Changes to a nanobody modelled against the chemotaxis protein CheY

The target was CheY from Sphingomonadaceae, possibly a single domain of it: MTPEKILVAPSPLIAIVDDDSGVRGSLDSLLRSAGMRGIGFAHAEDLLASTFSERVACVVTDLHMPGMTGLELQSEMTRRGCAAPVILMTAFPTEAAQNQAMAGGATAFLVKPIDPDALLDAIESVLP

The starting binder was a nanobody (VHH) of 118 residues: QVQLQESGGGLVQPGGSLRLSCIASGRDEKIHNRGWFRQVPGKERTFVSGILPNGKTTYYVNSVKGRFTISRDRAKNTVYLQMNSLKPEDTAVYYCAAREPPPRPIYWGQGTQVTVSS

Co-folded model of the target and the binder:
């Protein structure tokens, strides 16, 4: 292959699942600043119903949301065989939730307000 | 398949230290999360500490923060748990764990006993 120019692959796409639009907006801005793309969902069910559940490089999800929780989303993605790594966020951490997330294979369990560097480190650790 | 082998457990007095090691068979690049869990007889296995593939980002259950340190030697495919200021409540079988992205199962070692008593 000897093209006159080499096209750069698209930026990684990260799902952001949080019922707070301000959080979704802030995380989208953070991702863009790091050369990534975000796609936001207010509900975990919306991500699961979309084609993005099999296309995103990583899922960043709030733990406590109306309807399906972040832990339930993690479990459902595992049951479906989705390959995307999961990062959980919460303002109300408990040892039980942390244990469940980490035992379920979560990349990280982050406490709000989110440290931008910790989130980016976690996401970058699972990107190709 | 990933195989994990723990070592470094033993009997120690309260206030003492132990260093656990976990060697993985296989390349570290295929294992995203490495960590430690512990289990007291009759109870479920609970999370202790984890480390991301970057070797820098670490996580701890609150009861061990400041006393336990997880670290990773990529050249040796080995994860360590340095346990200081040990307490009787730290007595458990310690398992190292490795997790690839779903749908793959969590891989567990055979476990190493840590006993803290006078």
């Amino acid at each position: 292959m000897t093209p006159e120019k080499i096209l750069v692959a698209p930026s990684p796409l990260i799902a952001i699942v949080d019922d707070d639009s301000g959080v979704r907006g802030s995380l989208d801005s953070l991702l863009r600043s790091a050369g990534m793309r975000g796609i936001g969902f207010a509900h975990a069910e919306d991500l699961l119903a979309s084609t993005f559940s099999e296309r995103v490089a990583c899922v960043v999800t709030d733990l406590h949301m109306p309807g399906m929780t972040g832990l339930e989303l993690q479990s459902e993605m595992t049951r479906r065989g989705c390959a995307a790594p999961v990062i959980l966020m919460t303002a109300f951490p408990t040892e039980a939730a942390q244990n469940q997330a980490m035992a379920g294979g979560a990349t990280a369990f982050l406490v709000k307000p989110i440290d931008p560097d910790a989130l980016l480190d976690a996401i970058e650790s699972v990107l190709p | 398949q990933v195989q994990l082998q723990e070592s470094g457990g033993g009997l120690v007095q309260p206030g003492g230290s132990l260093r656990l090691s976990c060697i993985a068979s296989g390349r570290d690049e295929k294992i995203h999360n490495r960590g430690w869990f512990r289990q007291v007889p009759g109870k479920e296995r609970t999370f202790v500490s984890g480390i991301l593939p970057n070797g820098k980002t670490t996580y701890y259950v609150n009861s061990v923060k400041g006393r336990f340190t997880i670290s990773r030697d990529r050249a040796k495919n080995t994860v360590y748990l340095q346990m200081n200021s040990l307490k009787p409540e730290d007595t458990a079988v310690y398992y190292c764990a490795a997790r690839e992205p779903p749908p793959r199962p969590i891989y567990w070692g055979q476990g190493t006993q840590v006993t803290v008593s006078s």

The site on CheY took in helical stretches from Glu95 to Ala103 and from Asp121 to Val126, the strand residues Ala108 and Leu110, and loops at Gly81 to Pro85, Gly105 to Thr107, and Leu127 to Pro128. Numbering ran sequentially along each chain, without an antibody scheme. All structures and effects on binding were computed, so they are plausible guesses rather than measurements.

1. The first variant was N33V/K56R, in CDR1 and CDR2. The starting nanobody had no reliable placement on CheY, so the old residues' contacts were unknown. The variant outperformed it in silico and became the working design. Neither Val33 nor Arg56 touched the target consistently, so the contacts did not explain the gain, and neither change could be credited alone.

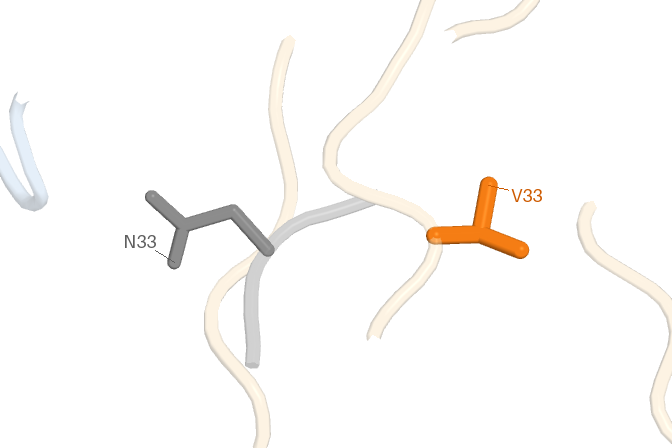
N33V, with the old binder overlaid on the new pose, the old side chain gray and the new one orange; target residues, blue elsewhere, were too distant to draw. Here and below, any dashes link polar atoms that lie close in one sampled model; the text follows the consensus of the predictions, so the two can differ.

2. N54D changed a CDR2 asparagine that grazed CheY's Asp121 and Ser125. It was predicted to be strongly deleterious. The nanobody could no longer be placed reliably, probably because the new carboxylate was repelled by that of target Asp121.

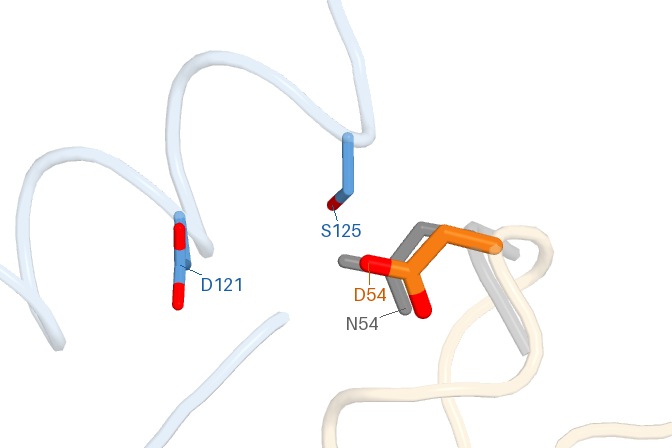
N54D overlaid on the earlier pose, beside target Asp121 and Ser125.

3. In P53L/R56N, both in CDR2, the proline had lightly touched target Ser125, while the arginine had no regular partner. This variant underperformed badly in silico. No convincing binding mode remained. Lost loop rigidity or lost positive charge could have been responsible, but the pair did not separate them.

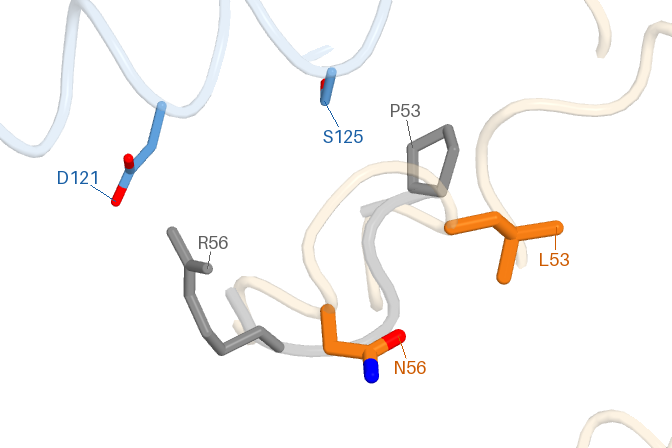
P53L/R56N overlaid on the earlier pose, near target Asp121 and Ser125.

4. L52S replaced a CDR2 leucine that rested against CheY's Thr107, Ala122 and Ser125. The change was predicted to be about neutral, and the leucine was kept. Serine retained only a glancing contact with target Ser125, which suggested that the leucine's packing was dispensable at this stage.

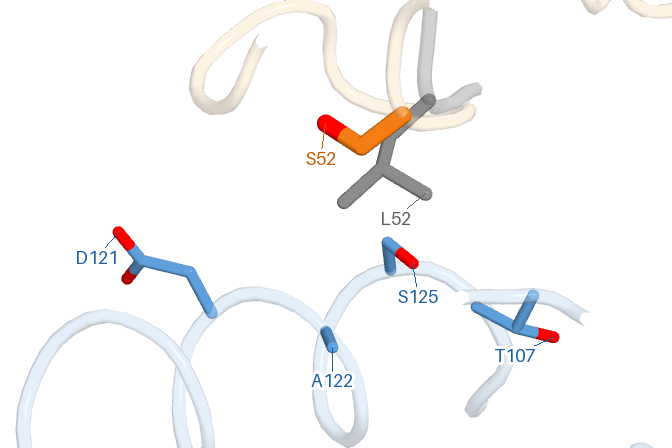
L52S with target Thr107, Asp121, Ala122 and Ser125.

5. Y59E/P102E put acids in place of a CDR2 tyrosine lying against target Ala108 and a CDR3 proline brushing target Cys82 and Ala83. It was computed to be unfavorable. The nanobody adopted a different pose, in which Glu102 had no lasting contact. Glu59 met CheY's His64 and Thr90 and hydrogen-bonded to Thr90 and the Ala91 backbone, but lay near the like charge of target Asp62. The original, nonpolar spot may have suited a ring better than a carboxylate.

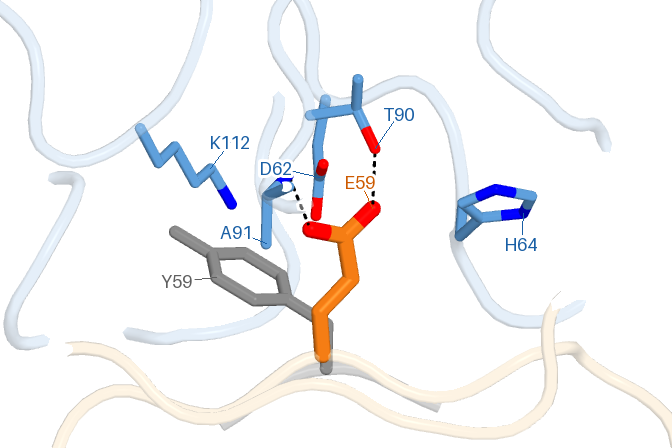
Y59E, with the old binder overlaid on the new pose, among target Asp62, His64, Thr90, Ala91 and Lys112.

6. P53D changed only the CDR2 proline at the edge of target Ser125. The result was expected to be a weaker binder, and it had no dependable pose. The proline may have been shaping the loop, and an acid near target Asp121 may have added a penalty.

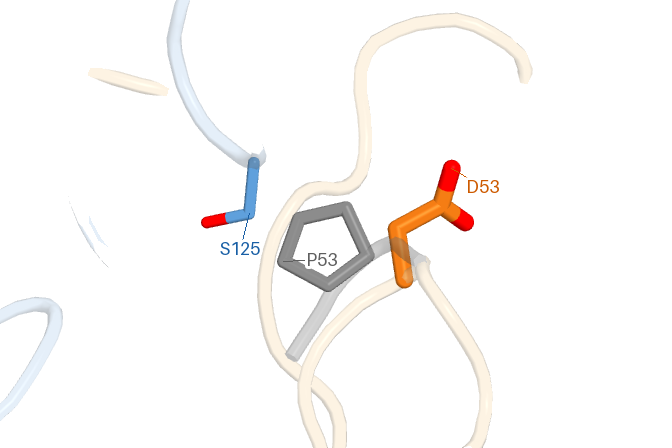
P53D beside target Ser125.

7. In CDR3, P103K replaced a proline that sat against CheY's Gly81. It was computed to be highly unfavorable, leaving no trustworthy placement. A compact, rigid ring can lie close to a glycine backbone, and a long, charged lysine presumably preserved neither that fit nor the loop's shape.

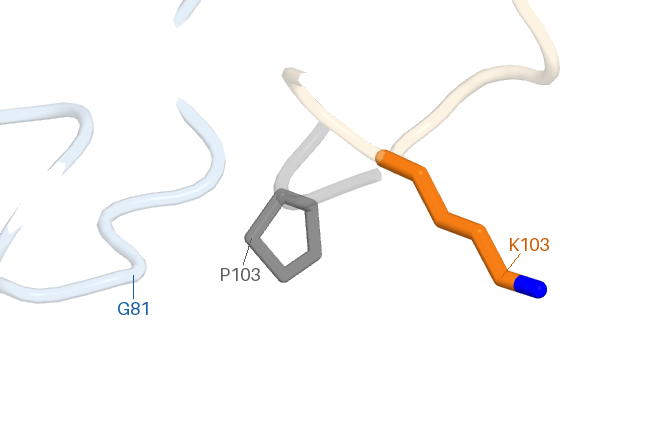
P103K overlaid on the earlier pose, beside target Gly81.

8. T57I/P103K altered a CDR2 threonine that skimmed target Asp121, along with the proline on target Gly81. The pair was predicted to be strongly deleterious, again without a settled pose. Since the lysine had been enough to cause this, all that could be said of isoleucine was that it offered no rescue.

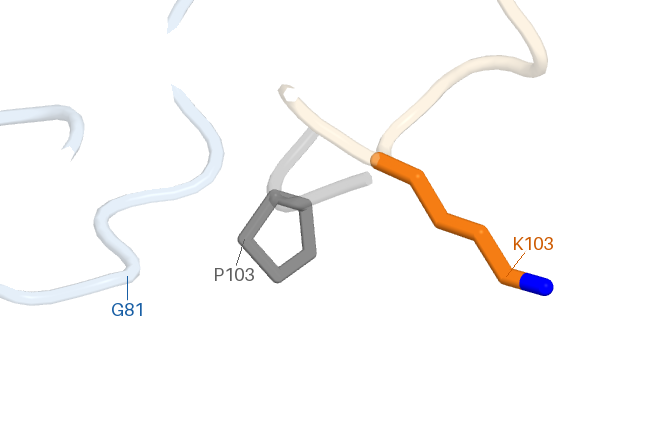
P103K from this variant, overlaid on the earlier pose next to target Gly81.

9. L52S/R56N removed the leucine lying on CheY's Thr107, Ala122 and Ser125, and the arginine that lacked a consistent contact. This variant was expected to be a much weaker binder and could not be placed with confidence. Because L52S alone had been neutral, the result implicated R56N, at least alongside Ser52. The arginine may have offered longer-range attraction to the acidic helix carrying target Asp121 and Glu124.

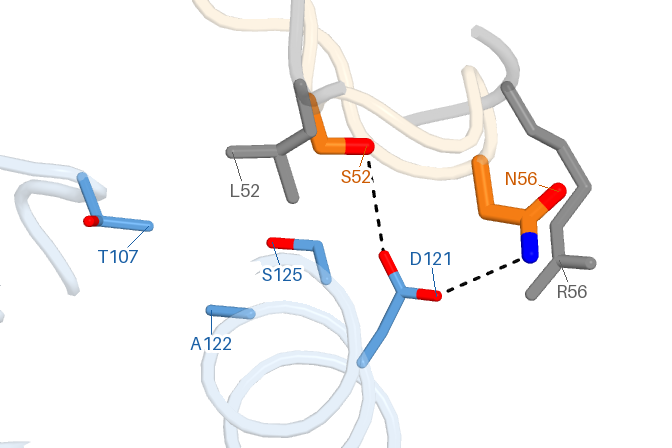
L52S/R56N with target Thr107, Asp121, Ala122 and Ser125.

10. I106H changed a CDR3 isoleucine in contact with target Gly105. It underperformed the working design in silico. Histidine met the same glycine, so the contacts gave no clear explanation, though a more polar ring may have suited this patch less well.

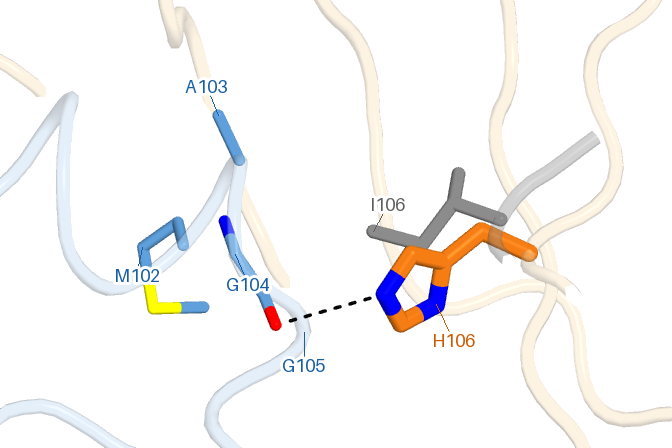
I106H with target Met102, Ala103, Gly104 and Gly105.

11. N54R returned to the asparagine that grazed CheY's Asp121 and Ser125. It outperformed the working design in silico by a wide margin and took its place. Arg54 lay against target Ser125 and hydrogen-bonded to the backbone of target Leu127. Nearby, target Asp121 gained packing from the binder's Leu52 and a backbone hydrogen bond from its Thr57. A long, positive donor probably suited this acidic end of CheY, consistent with the opposite result for aspartate.

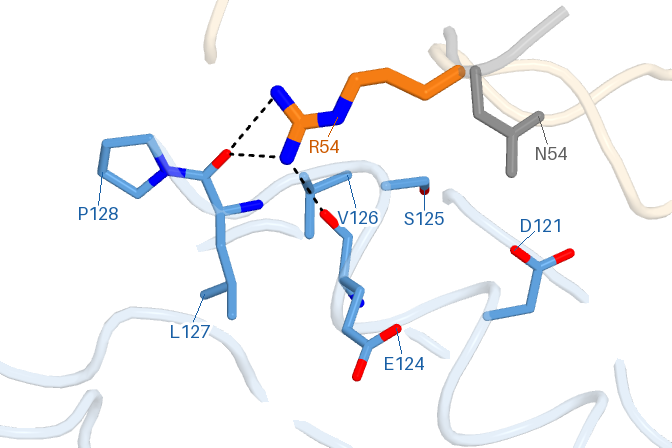
N54R with target Asp121 and Glu124 through Pro128.

12. R34M/P103S replaced a CDR1 arginine that hydrogen-bonded to the backbone of target Ala106 and Thr107, and the proline on target Gly81. The pair was predicted to be deleterious. Met34 only brushed CheY's Met102 and Ala106, and Ser103 its Cys82 and Ala83. The binder's Arg54 shifted to target Glu124, losing Ser125 and Leu127, and its Leu52 also left Ser125. Methionine's side chain cannot donate hydrogen bonds, a likely cost, though either change could have contributed.

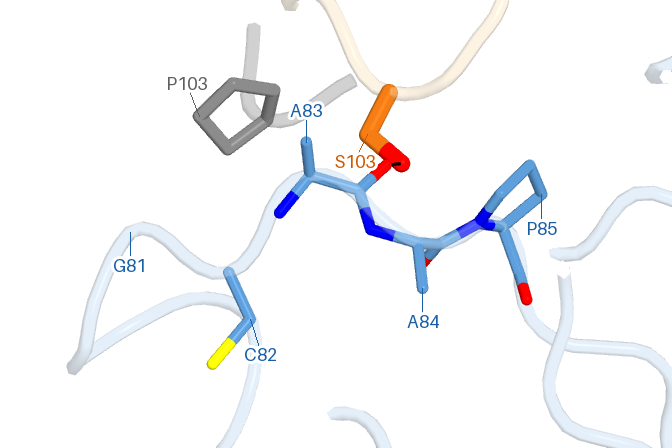
P103S beside the target loop from Gly81 to Pro85.

13. P53G removed the proline ring, which by now packed against target Ser125. It was computed to be very unfavorable. Gly53 made no lasting contact, and although the binder's His32 and Val33 reached target Val126 and Thr107 respectively, its Arg34 lost the bonds to CheY's backbone and its Pro103 left Gly81. Such distant effects suggested that the proline helped seat the whole nanobody.

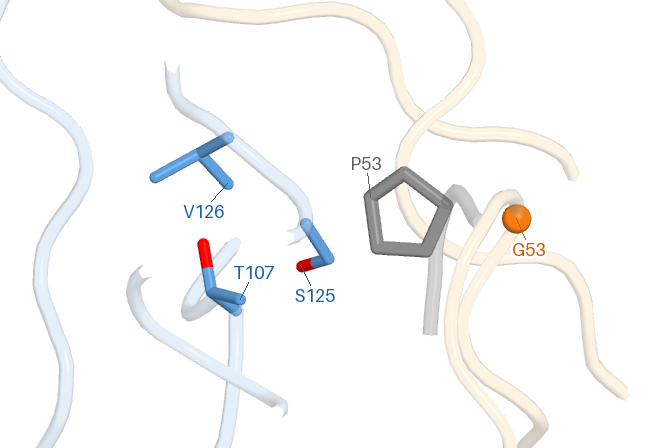
P53G with target Thr107, Ser125 and Val126.

14. R56Q/P103L exchanged the arginine, now just touching target Asp121, and the proline on target Gly81. The variant underperformed severely in silico, with no reliable pose. That fitted earlier hints that charge mattered at the first position and rigidity at the second, without apportioning the loss.

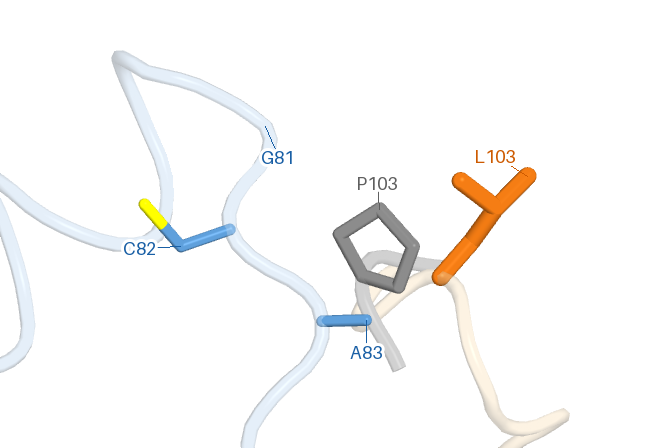
P103L with target Gly81, Cys82 and Ala83.

15. P53L/R54V changed neighbors that both leaned on CheY's Ser125, the arginine also bonding to its Leu127 backbone. A far weaker binder was expected, and no clear binding mode emerged. Valine could not supply the arginine's hydrogen bond, and leucine may also have loosened the loop.

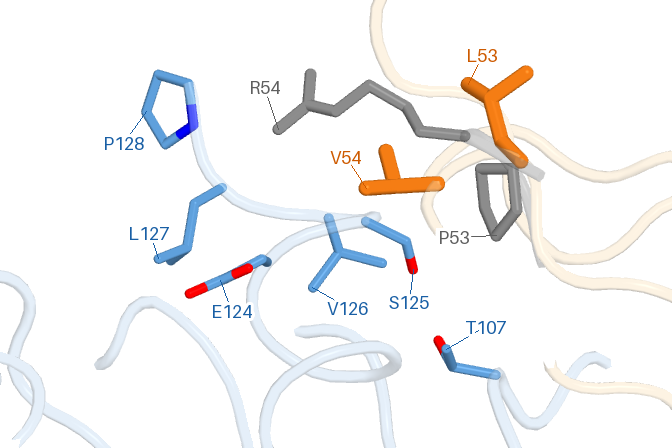
P53L/R54V with target Thr107 and Glu124 through Pro128.

16. H32N/T57S replaced a CDR1 histidine with no regular partner and the threonine that hydrogen-bonded to target Asp121 through backbone and side chain. The pair was predicted to be beneficial and became the working design. Ser57 kept those bonds, Asn32 made no steady contact, and the binder's Tyr59 lost a contact with target Leu110. Retaining the hydroxyl probably made serine acceptable, but the contacts did not explain the gain.

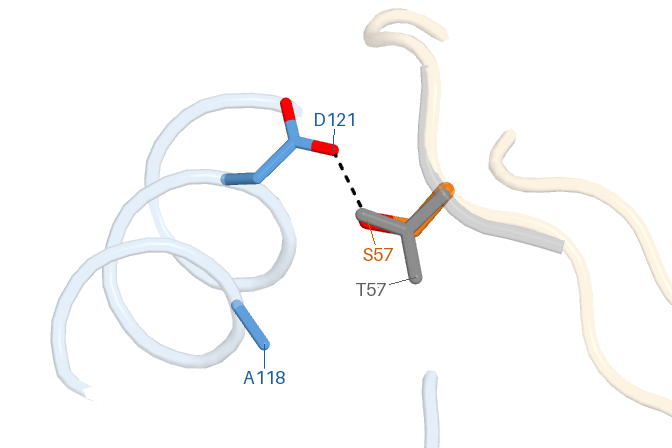
T57S with target Ala118 and Asp121.

17. R54W/R56I put hydrophobic residues in place of both CDR2 arginines. Arg54 had rested on target Ser125 and bonded to the backbone there and at Leu127, while the backbone of Arg56 bonded to target Asp121. The variant was computed to be strongly unfavorable and lacked a credible pose. Removing both positive charges beside an acidic helix was a plausible cause.

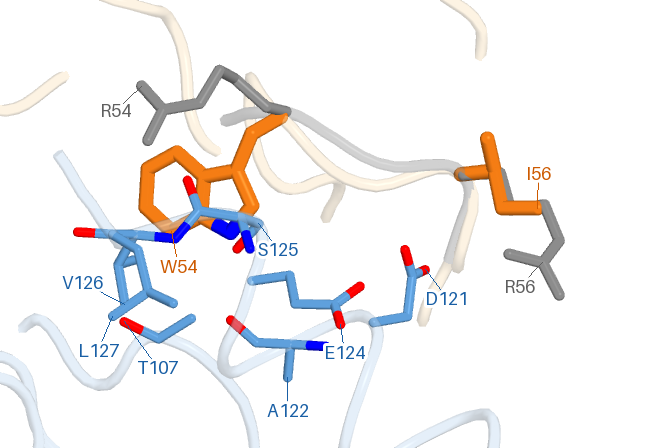
R54W/R56I overlaid on the earlier pose, with target Thr107, Asp121, Ala122 and Glu124 through Leu127.

The best design was variant 16, which carried H32N/N33V/N54R/K56R/T57S, had a confidently modelled interface and far outperformed the start in silico: QVQLQESGGGLVQPGGSLRLSCIASGRDEKINVRGWFRQVPGKERTFVSGILPRGRSTYYVNSVKGRFTISRDRAKNTVYLQMNSLKPEDTAVYYCAAREPPPRPIYWGQGTQVTVSS

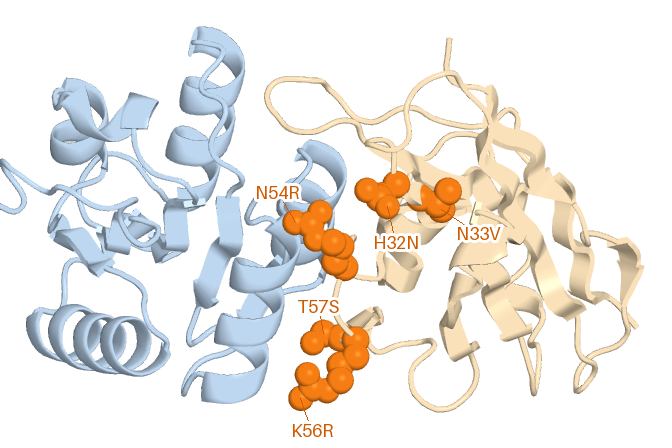
The final complex, with CheY pale blue, the nanobody pale orange and side chains that differ from the start as orange spheres.

Overall, the predictions favored a positive, hydrogen-bonding CDR2 against CheY's last helix and tail. The clearest preference was for arginine at binder position 54, reaching the target backbone. Arginine also appeared useful at 56, and a small hydroxyl residue at 57 engaged target Asp121. Proline was preferred at binder positions 53 and 103, probably for both loop shape and close packing, whereas Leu52 tolerated serine when changed alone.

Elsewhere, the favored design used Arg34 and Arg99 to hydrogen-bond to CheY's backbone from Gly105 to Thr107. Its aliphatic Ile106 lay on target Ala103 and Gly105, its aromatic Tyr59 on target Ala108, and its Pro102 on target Ala83 and Pro85. Framework residues Phe37, Thr46, Phe47 and Val61 covered the target helix from Glu95 to Ala103. These framework residues and Arg99 were never varied, and positions 34, 59 and 102 changed only in pairs, so their requirements were less certain.

The predictions argued against acids in CDR2, replacing its arginines with uncharged residues, giving up the binder's Pro53 or Pro103, and putting histidine at its position 106.